The starting design was a nanobody (VHH) modelled against the chorismate mutase AroH. It sat side-on, with a face of its framework against a target helix and its third hypervariable loop (CDR3) running alongside a target loop.

Target sequence: MVRGIRGAITVEEDTPEAIHQATRELLLKMLEANGIQSYEELAAVIFTVTEDLTSAFPAEAARQIGMHRVPLLSAREVPVPGSLPRVIRVLALWNTDTPQDRVRHVYLREAVRLRPDLESAQ

Starting nanobody sequence: QLQLVESGGGLVQAGGSLRLSCTASGSVFLMGWFRQGPGKEREFVAVIDWESGTAYYVDSVKGRFTISRDNAKNTLYLQMNSLKSEDTAVYYCAAIAVEGGKYYFYWGKGTRVTVSS

The two are predicted to dock like this:
């Protein structure tokens, strides 16, 4: 069956290095938190970036950690006024028998503040 | 089955240094370190691409920790300098291996590092 894993992280500045570092940190934590043992378990990974992040594709960070065969998509996040700036969001589609309530969603740095209704990483 | 064996943990005073090692039993694509502090979730520390030697670090350890590898010994190292009490954790070696064209993840059992003030 397929489960969605949500992830989010903030980035200190709009540079390729900062975007890639934040994305690698987030992806590696999502893999660890869910006990993912192989990239073959991932059907796809979808990224969004806020309008203030323009200098790099977060999907390149996924390739830097070996996601060469996983379908990747990068997109622009909806620009809601007042939303937290410099956010990278991830939706990973995971082939797993893990129950929905045992999937570990990951929010790092300032992004933990975006989801107060998800204080646990459900 | 890839096996990862960590060593080098111990007790050290703040400002001190330790070097962690992790030996892999087979070929790897990436290796790295995670750590879990008391009452915290496991967090990323550093990773190194095995072929190129290119390294990436979490911001909190940049300038203090250095990840490296010895291809001949199939061994990963973490040199930890200027240690702080916040660095107290169990440090886990992690690896990504390619087997039959697929990427697999392996974890060590961990080595404890305690930094006293």
């Amino acid at each position: 069956m397929v489960r969605g894993i949500r992830g989010a992280i903030t980035v200190e500045e709009d540079t390729p290095e900062a975007i890639h570092q934040a994305t690698r940190e987030l992806l590696l934590k999502m893999l660890e938190a869910n006990g993912i043992q192989s990239y073959e378990e991932l059907a796809a990974v979808i990224f969004t970036v806020t309008e203030d992040l323009t200098s790099a594709f977060p999907a390149e960070a996924a390739r830097q950690i070996g996601m060469h065969r996983v379908p990747l998509l990068s997109a622009r996040e909806v620009p809601v006024p007042g939303s937290l700036p410099r956010v990278i969001r991830v939706l990973a589609l995971w082939n797993t028998d893990t129950p929905q309530d045992r999937v570990r969603h990951v929010y790092l740095r300032e992004a933990v503040r975006l989801r107060p209704d998800l204080e646990s990483a459900q | 089955q890839l096996q990862l064996v960590e060593s080098g943990g111990g007790l050290v005073q703040a400002g001190g240094s330790l070097r962690l090692s992790c030996t892999a039993s087979g070929s790897v694509f990436l290796m790295g370190w995670f750590r879990q502090g008391p009452g915290k979730e496991r967090e990323f520390v550093a990773v190194i691409d095995w072929e190129s030697g290119t390294a990436y670090y979490v911001d909190s350890v940049k300038g203090r920790f250095t990840i490296s590898r010895d291809n001949a010994k199939n061994t990963l190292y973490l040199q930890m300098n200027s240690l702080k009490s916040e660095d107290t954790a169990v440090y886990y070696c992690a690896a990504i291996a390619v087997e039959g064209g697929k990427y697999y993840f392996y974890w060590g059992k961990g080595t404890r590092v305690t930094v006293s003030s």

Residues are numbered sequentially along each chain, not by an antibody scheme. All structures and shifts in binding described here came from computation, not from experiment.

In the framework, binder Phe34 and Phe44 covered target Leu28, while binder Glu41 and Arg42 formed salt bridges with target Lys29 and Glu32, respectively. In CDR3, binder Tyr103 and Phe105 hydrogen-bonded through their main chains to the target loop at Gln37 to Tyr39. Binder Phe29 and Leu30 rested against target Ile65, with Phe29 also reaching the adjacent Gly66. This design was the initial baseline, and each variant was built on, and compared with, the baseline of the time.

The first variant, Val47→Leu + Ile96→Tyr + Tyr103→Leu, came out far behind in the prediction. Binder Val47 had only grazed target Leu28, and binder Ile96 had lightly touched target Tyr39 and Ile65, whereas binder Tyr103 had lain against target Tyr39 and Gly66. The variant could not be placed reliably on the target, so its new contacts were unknown and no single replacement could be blamed.

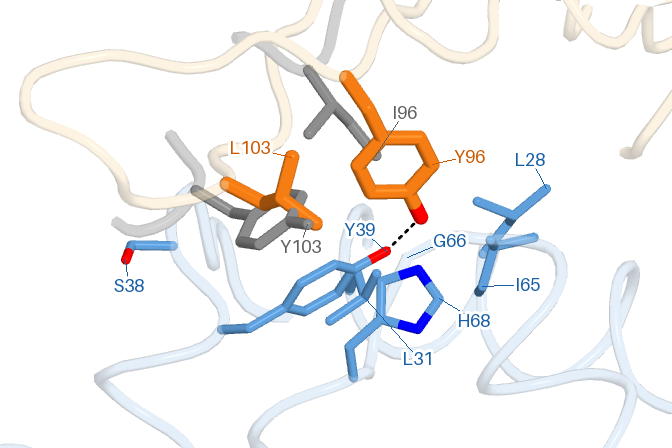
Tyr103→Leu and Ile96→Tyr near target Tyr39, Ile65 and Gly66, with old side chains in gray, new ones in orange and target residues in blue. Here and below, any dashes link polar atoms that lie close in one sampled model; the text counts only contacts that most of the models share.

With Leu30→Val + Tyr103→Gln, computed binding went down sharply. Valine shortened the side chain that had met target Ile65, and glutamine put a polar amide where a ring had met target Tyr39 and Gly66. A loss of nonpolar contact is a plausible cause, although no dependable complex emerged to show it.

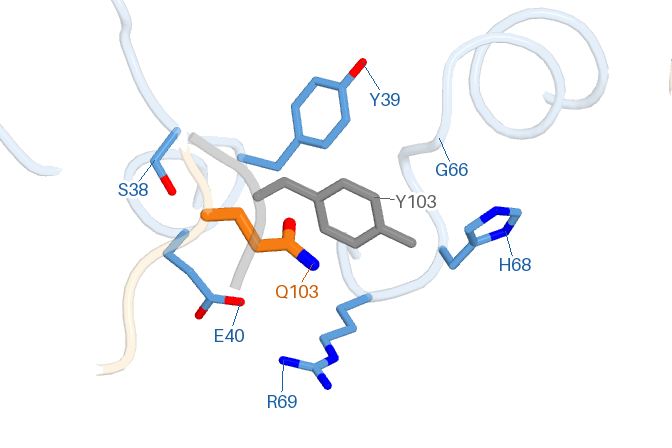
Tyr103→Gln beside target Ser38, Tyr39 and Gly66.

Phe29→Tyr alone was predicted to be severely damaging. The phenylalanine had leaned on target Ile65 and Gly66, and after the addition of just a hydroxyl group the nanobody had no well-defined position. The original contacts did not explain so large an effect.

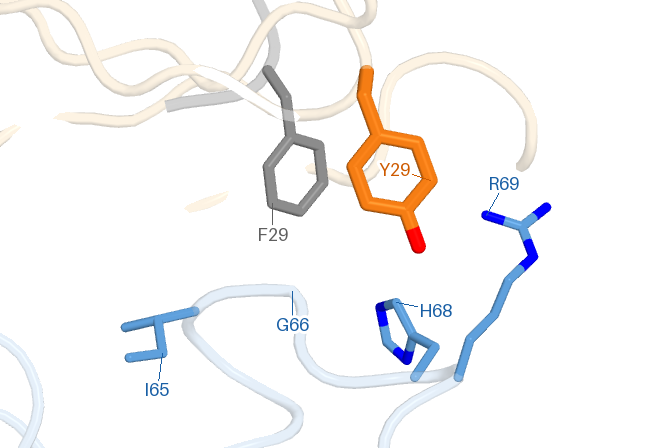
Phe29→Tyr beside target Ile65, Gly66 and His68.

The modelled interaction also became much weaker with Ile96→Phe + Lys102→His + Tyr103→Leu. These replacements enlarged a side chain close to target Tyr39 and Ile65, removed a positive charge next to target Glu40, and took away the ring beside target Gly66. Any of them could have contributed, and the resulting model was too uncertain to distinguish among them.

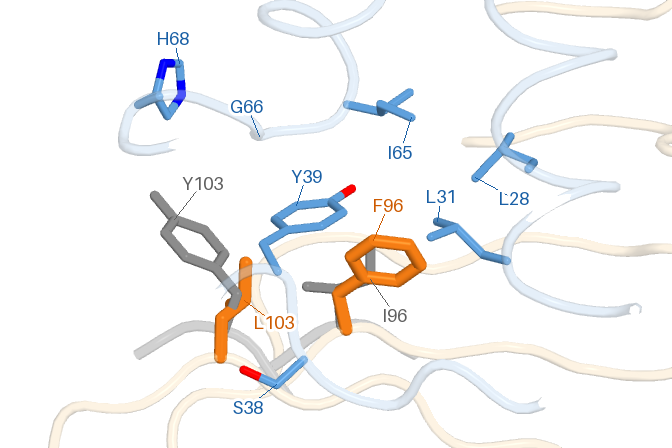
Tyr103→Leu and Ile96→Phe among target Leu28, Tyr39, Ile65 and Gly66.

Phe29→Tyr + Tyr103→Lys came out ahead in the prediction and became the baseline. Binder Tyr29 kept the contacts with target Ile65 and Gly66. Binder Lys103 still lay along target Tyr39 and Gly66 and kept its main-chain hydrogen bond to target Ser38. It lost the main-chain pairing with target Tyr39 but gained a hydrogen bond to the backbone of target Gly66. Since Phe29→Tyr alone had fared badly, the lysine accounted for the recovery in this setting. Its methylene groups probably stood in for part of the ring, while its flexible amino end could reach a backbone carbonyl.

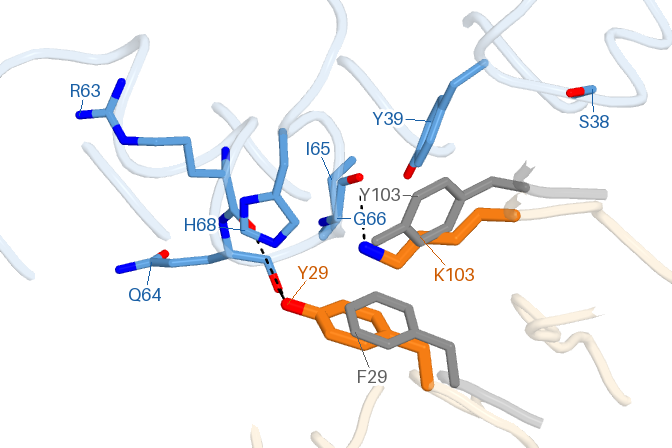
Tyr103→Lys and Phe29→Tyr with target Tyr39, Ile65, Gly66 and His68.

On this new baseline, Ser52→Asp + Phe105→Val lowered computed binding steeply. Binder Ser52 had made no lasting contact, whereas binder Phe105 had spread across target Leu31 and the stretch from Ile36 to Tyr39. Losing that ring was the more conspicuous change, but with no trustworthy arrangement and two simultaneous replacements, the cause remained open.

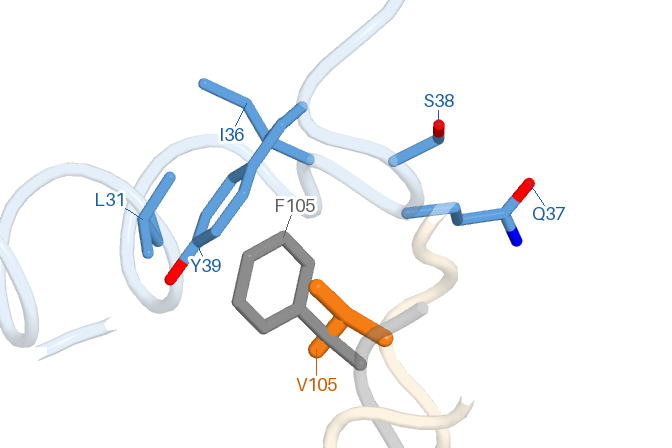
Phe105→Val facing target Leu31 and Ile36 to Tyr39.

Asp49→Asn + Ser52→Asp + Gly100→Ser was predicted to be advantageous, and all three replacements were carried forward. Binder Asp49 had only brushed target Gln64, and none of the new residues touched the target consistently. The differences lay elsewhere: binder Tyr29 reached target His68, binder Tyr56 met target Gln64, and binder Lys62 formed a salt bridge with target Glu17. Binder Asp59 was also no longer close to the like-charged target Glu12. The benefit was therefore probably indirect, perhaps through a small change in loop shape or seating, and could not be assigned to one replacement.

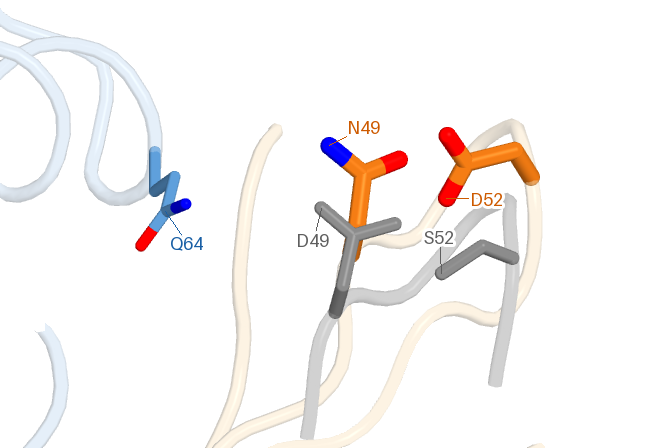
Asp49→Asn and Ser52→Asp shown with target Gln64.

Phe105→Val, now made alone, strengthened the modelled interaction and joined the baseline. Valine kept the main-chain pairing and contact with target Gln37 while giving up the ring's other partners. Meanwhile, binder Lys103 gained main-chain pairing with target Tyr39 and binder Tyr29 regained contact with target Ile65, although binder Tyr56 left target Gln64 and the lysine no longer lay closely against target Gly66. The smaller, β-branched side chain may have helped CDR3 align with the target backbone. Valine had fared badly alongside Asp52 before binder Asn49 and Ser100 were present, so its value appeared to depend on the surrounding sequence.

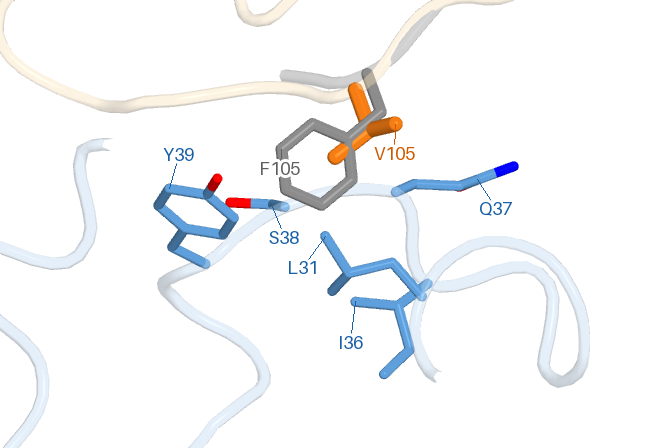
Phe105→Val alongside target Leu31, Gln37 and Tyr39.

The variant Tyr29→Arg + Val105→Tyr fell far behind this baseline in the prediction. By this stage, binder Tyr29 lay across target Ile65, Gly66 and His68 and hydrogen-bonded to the backbone of target Arg63. Arginine exchanged that ring for a flexible, charged chain, while the new tyrosine restored bulk beside target Gln37. Either might have disturbed the fit, but no settled complex was available to inspect.

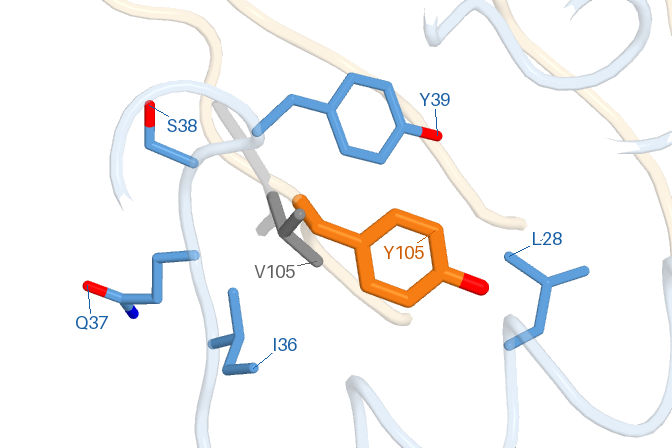
Val105→Tyr near target Leu28 and Ile36 to Tyr39.

Computed binding dropped heavily with Tyr29→Phe + Lys102→Asp + Val105→Thr. The variant lacked the hydroxyl near target Arg63, carried a negative charge where lysine had touched target Glu40, and had a more polar side chain beside target Gln37. Repulsion from the glutamate is a reasonable suspicion, though the aspartate was not tested alone and the variant's placement was uncertain.

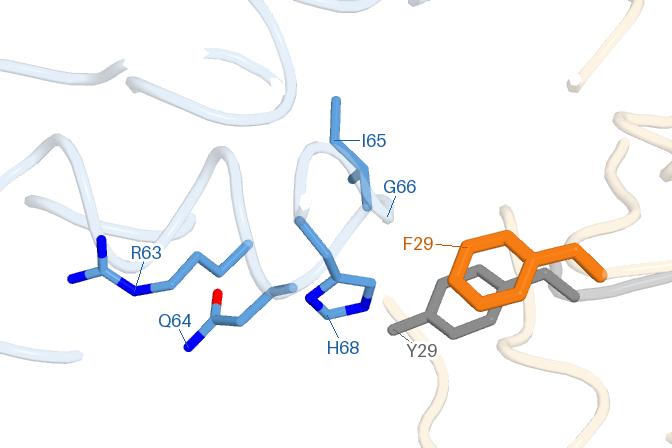
Tyr29→Phe beside target Arg63, Ile65 and His68.

Glu51→Lys + Lys103→Phe made the modelled interaction weaker. Binder position 51 had no persistent contact either before or after. Binder Phe103 preserved the main-chain bonds to target Ser38 and Tyr39 and touched target Tyr39, Gly66 and His68, but it lost the hydrogen bond to the Gly66 backbone. Binder Tyr29 also lost contact with target His68. Broader nonpolar contact may have been a poor trade for these interactions, although the charge reversal at binder position 51 could have played a part.

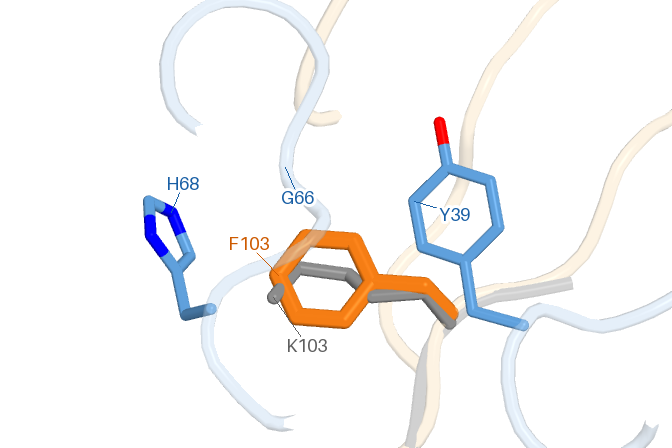
Lys103→Phe with target Tyr39, Gly66 and His68.

Tyr29→Ser was predicted to be highly damaging. Serine offered a hydroxyl but was presumably too short to cover target Ile65, Gly66 and His68 or to reach the backbone of target Arg63. No clear binding geometry remained, which suggested that a hydroxyl without the ring was insufficient.

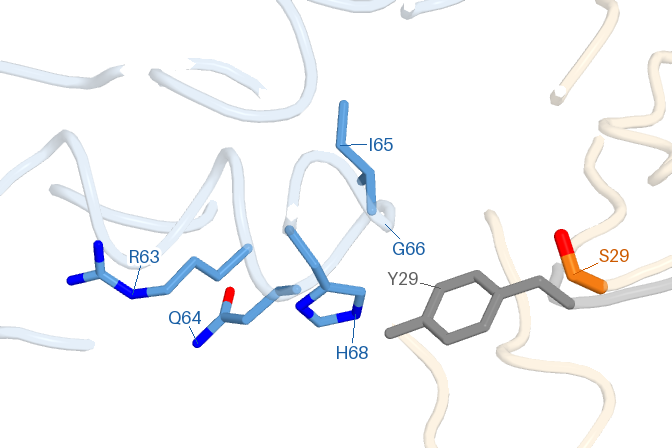
Tyr29→Ser opposite target Arg63 to Gly66 and His68.

A large fall in computed binding followed Tyr29→Leu + Lys103→Asn + Tyr104→Gln. Together these removed the ring over target Ile65, shortened the side chain that had reached the backbone of target Gly66, and removed the ring against target Ser38. The nanobody could not be positioned with any certainty, and the individual effects were inseparable.

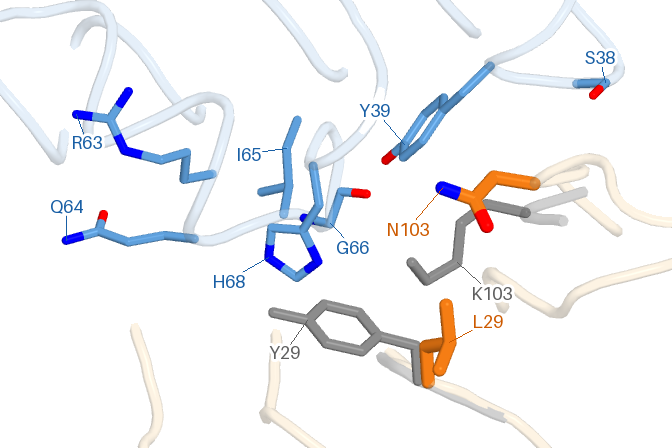
Lys103→Asn and Tyr29→Leu, overlaid on the baseline pose, near target Tyr39, Ile65, Gly66 and His68.

Tyr29→Ala likewise came out far behind in the prediction. Only a methyl group remained where tyrosine had spanned target Ile65, Gly66 and His68, and no convincing complex formed in the model. Since small polar and small nonpolar residues had both fared poorly, the missing ring surface was the likely common cause.

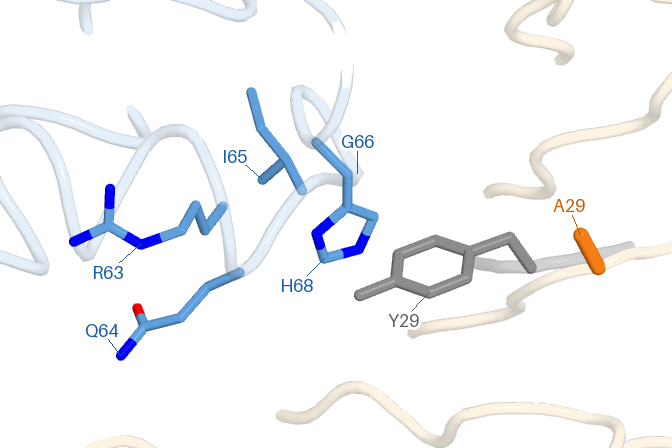
Tyr29→Ala opposite target Ile65, Gly66 and His68.

With Ile96→Trp, the modelled interaction became far weaker. In the baseline, the isoleucine sat against target Tyr39. The much larger indole may have lacked room there and held the neighbouring surfaces apart, although the variant's structure was too uncertain to demonstrate a clash.

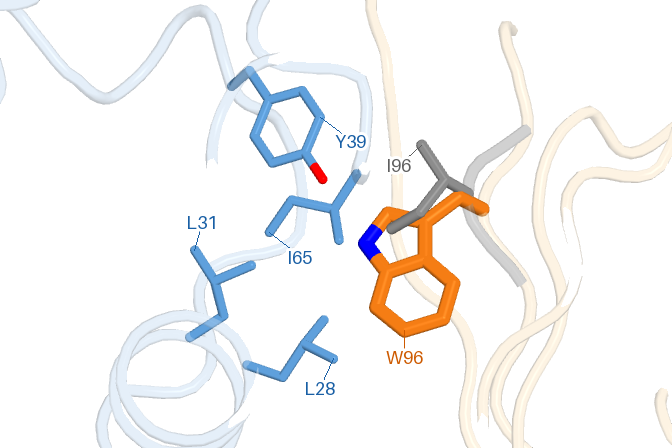
Ile96→Trp among target Leu28, Leu31, Tyr39 and Ile65.

The combination Leu30→Met + Tyr56→Thr + Lys103→Gln was predicted to do substantial damage. It altered the side chain touching target Ile65, removed the ring beside target Arg24, and substituted a neutral amide for the amino group near target Gly66. With separate parts of the interface changed and no reliable new contacts, the loss could not be localized.

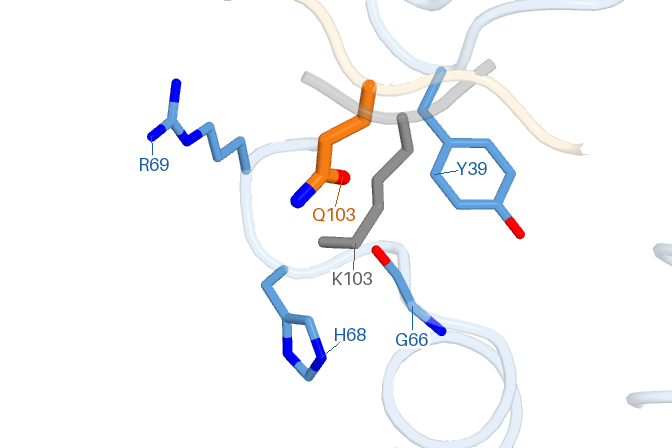
Lys103→Gln near target Tyr39, Gly66, His68 and Arg69.

Tyr29→Phe alone left computed binding about the same, and the baseline kept its tyrosine. Phenylalanine maintained the contacts with target Ile65, Gly66 and His68 without the hydrogen bond to target Arg63. The ring thus seemed to matter more than the hydroxyl in this background, unlike in the starting design, where adding the hydroxyl had been costly. The result also implied that the earlier loss with Tyr29→Phe + Lys102→Asp + Val105→Thr involved at least one of the latter two replacements.

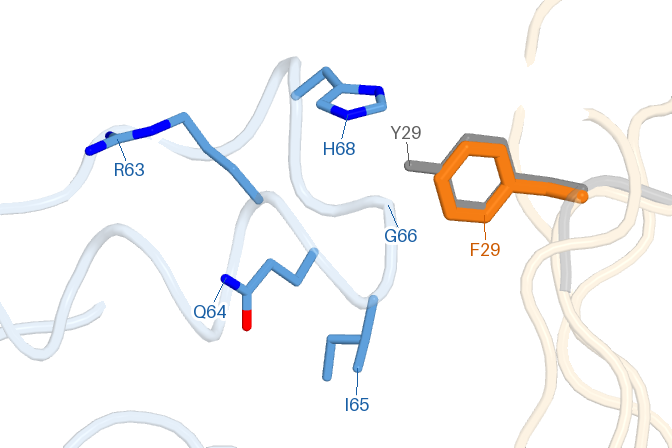
Tyr29→Phe with target Arg63, Ile65, Gly66 and His68.

Val105→Leu came out behind in the prediction. Leucine retained the main-chain pairing with target Gln37 and extended to target Leu31 and Tyr39, while binder Lys103 again lay against target Gly66. These added contacts did not explain the decline. One possibility is that valine better supported the extended backbone shape needed beside the target loop.

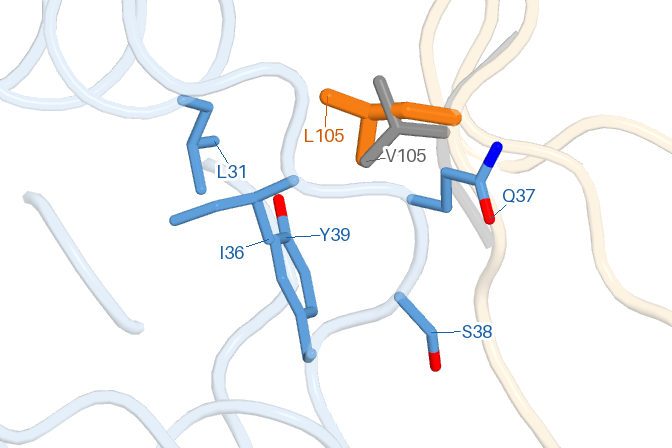
Val105→Leu alongside target Leu31, Gln37 and Tyr39.

For Tyr56→Gln + Lys103→Leu + Val105→Tyr, computed binding went down greatly. The variant lost the ring against target Arg24 and the side-chain donor for target Gly66, and it added bulk beside target Gln37. The last two changes resembled others that had fared poorly, but without a credible placement their roles remained conjectural.

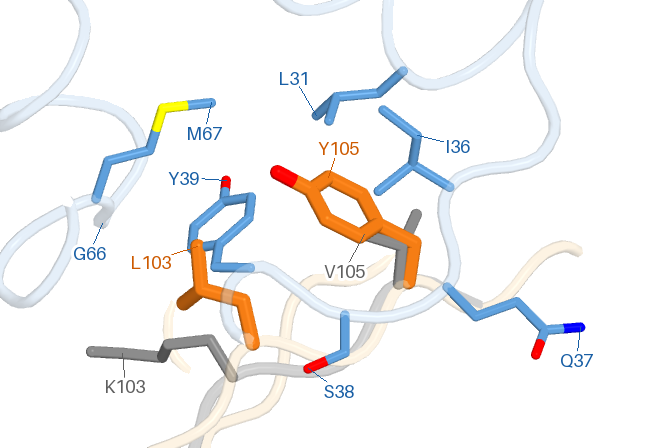
Lys103→Leu and Val105→Tyr, overlaid on the baseline pose, near target Leu31, Gln37, Tyr39 and Gly66.

The best design overall was therefore the baseline carrying Phe29→Tyr + Asp49→Asn + Ser52→Asp + Gly100→Ser + Tyr103→Lys + Phe105→Val. It came out far ahead of the starting design in the prediction, and its interface was modelled with confidence.

Final nanobody sequence: QLQLVESGGGLVQAGGSLRLSCTASGSVYLMGWFRQGPGKEREFVAVINWEDGTAYYVDSVKGRFTISRDNAKNTLYLQMNSLKSEDTAVYYCAAIAVESGKKYVYWGKGTRVTVSS

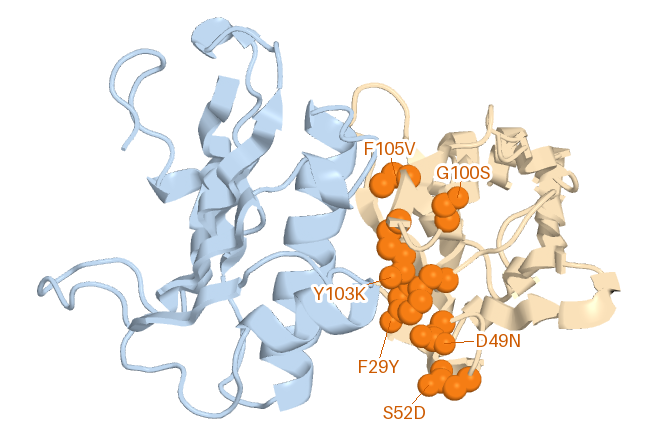
The whole final complex, with the target in pale blue, the binder in pale orange and the side chains that differ from the start as orange spheres.

Taken together, the predictions favored a binder whose CDR3 backbone paired with target Gln37 to Tyr39 while an aromatic residue covered target Ile65, Gly66 and His68. At binder position 103 they favored lysine, which could both lie along target Tyr39 and donate a hydrogen bond to target Gly66. At binder position 105, once Asn49, Asp52 and Ser100 were present as a group, they preferred compact valine to leucine or phenylalanine, even though the larger residues touched more of the target. At binder position 29, tyrosine and phenylalanine served about equally in the final background.

The favored designs also retained binder Phe34 and Phe44 over target Leu28, and the salt bridges from binder Glu41 and Arg42 to target Lys29 and Glu32, although these positions were never varied. Binder Leu30, Tyr56, Lys102 and Tyr104 were changed only in combinations that fared badly, so the case for keeping each was tentative. The changes that the predictions most clearly argued against were shrinking binder position 29 to serine or alanine, placing tryptophan at binder position 96, and enlarging binder Val105 in the final background.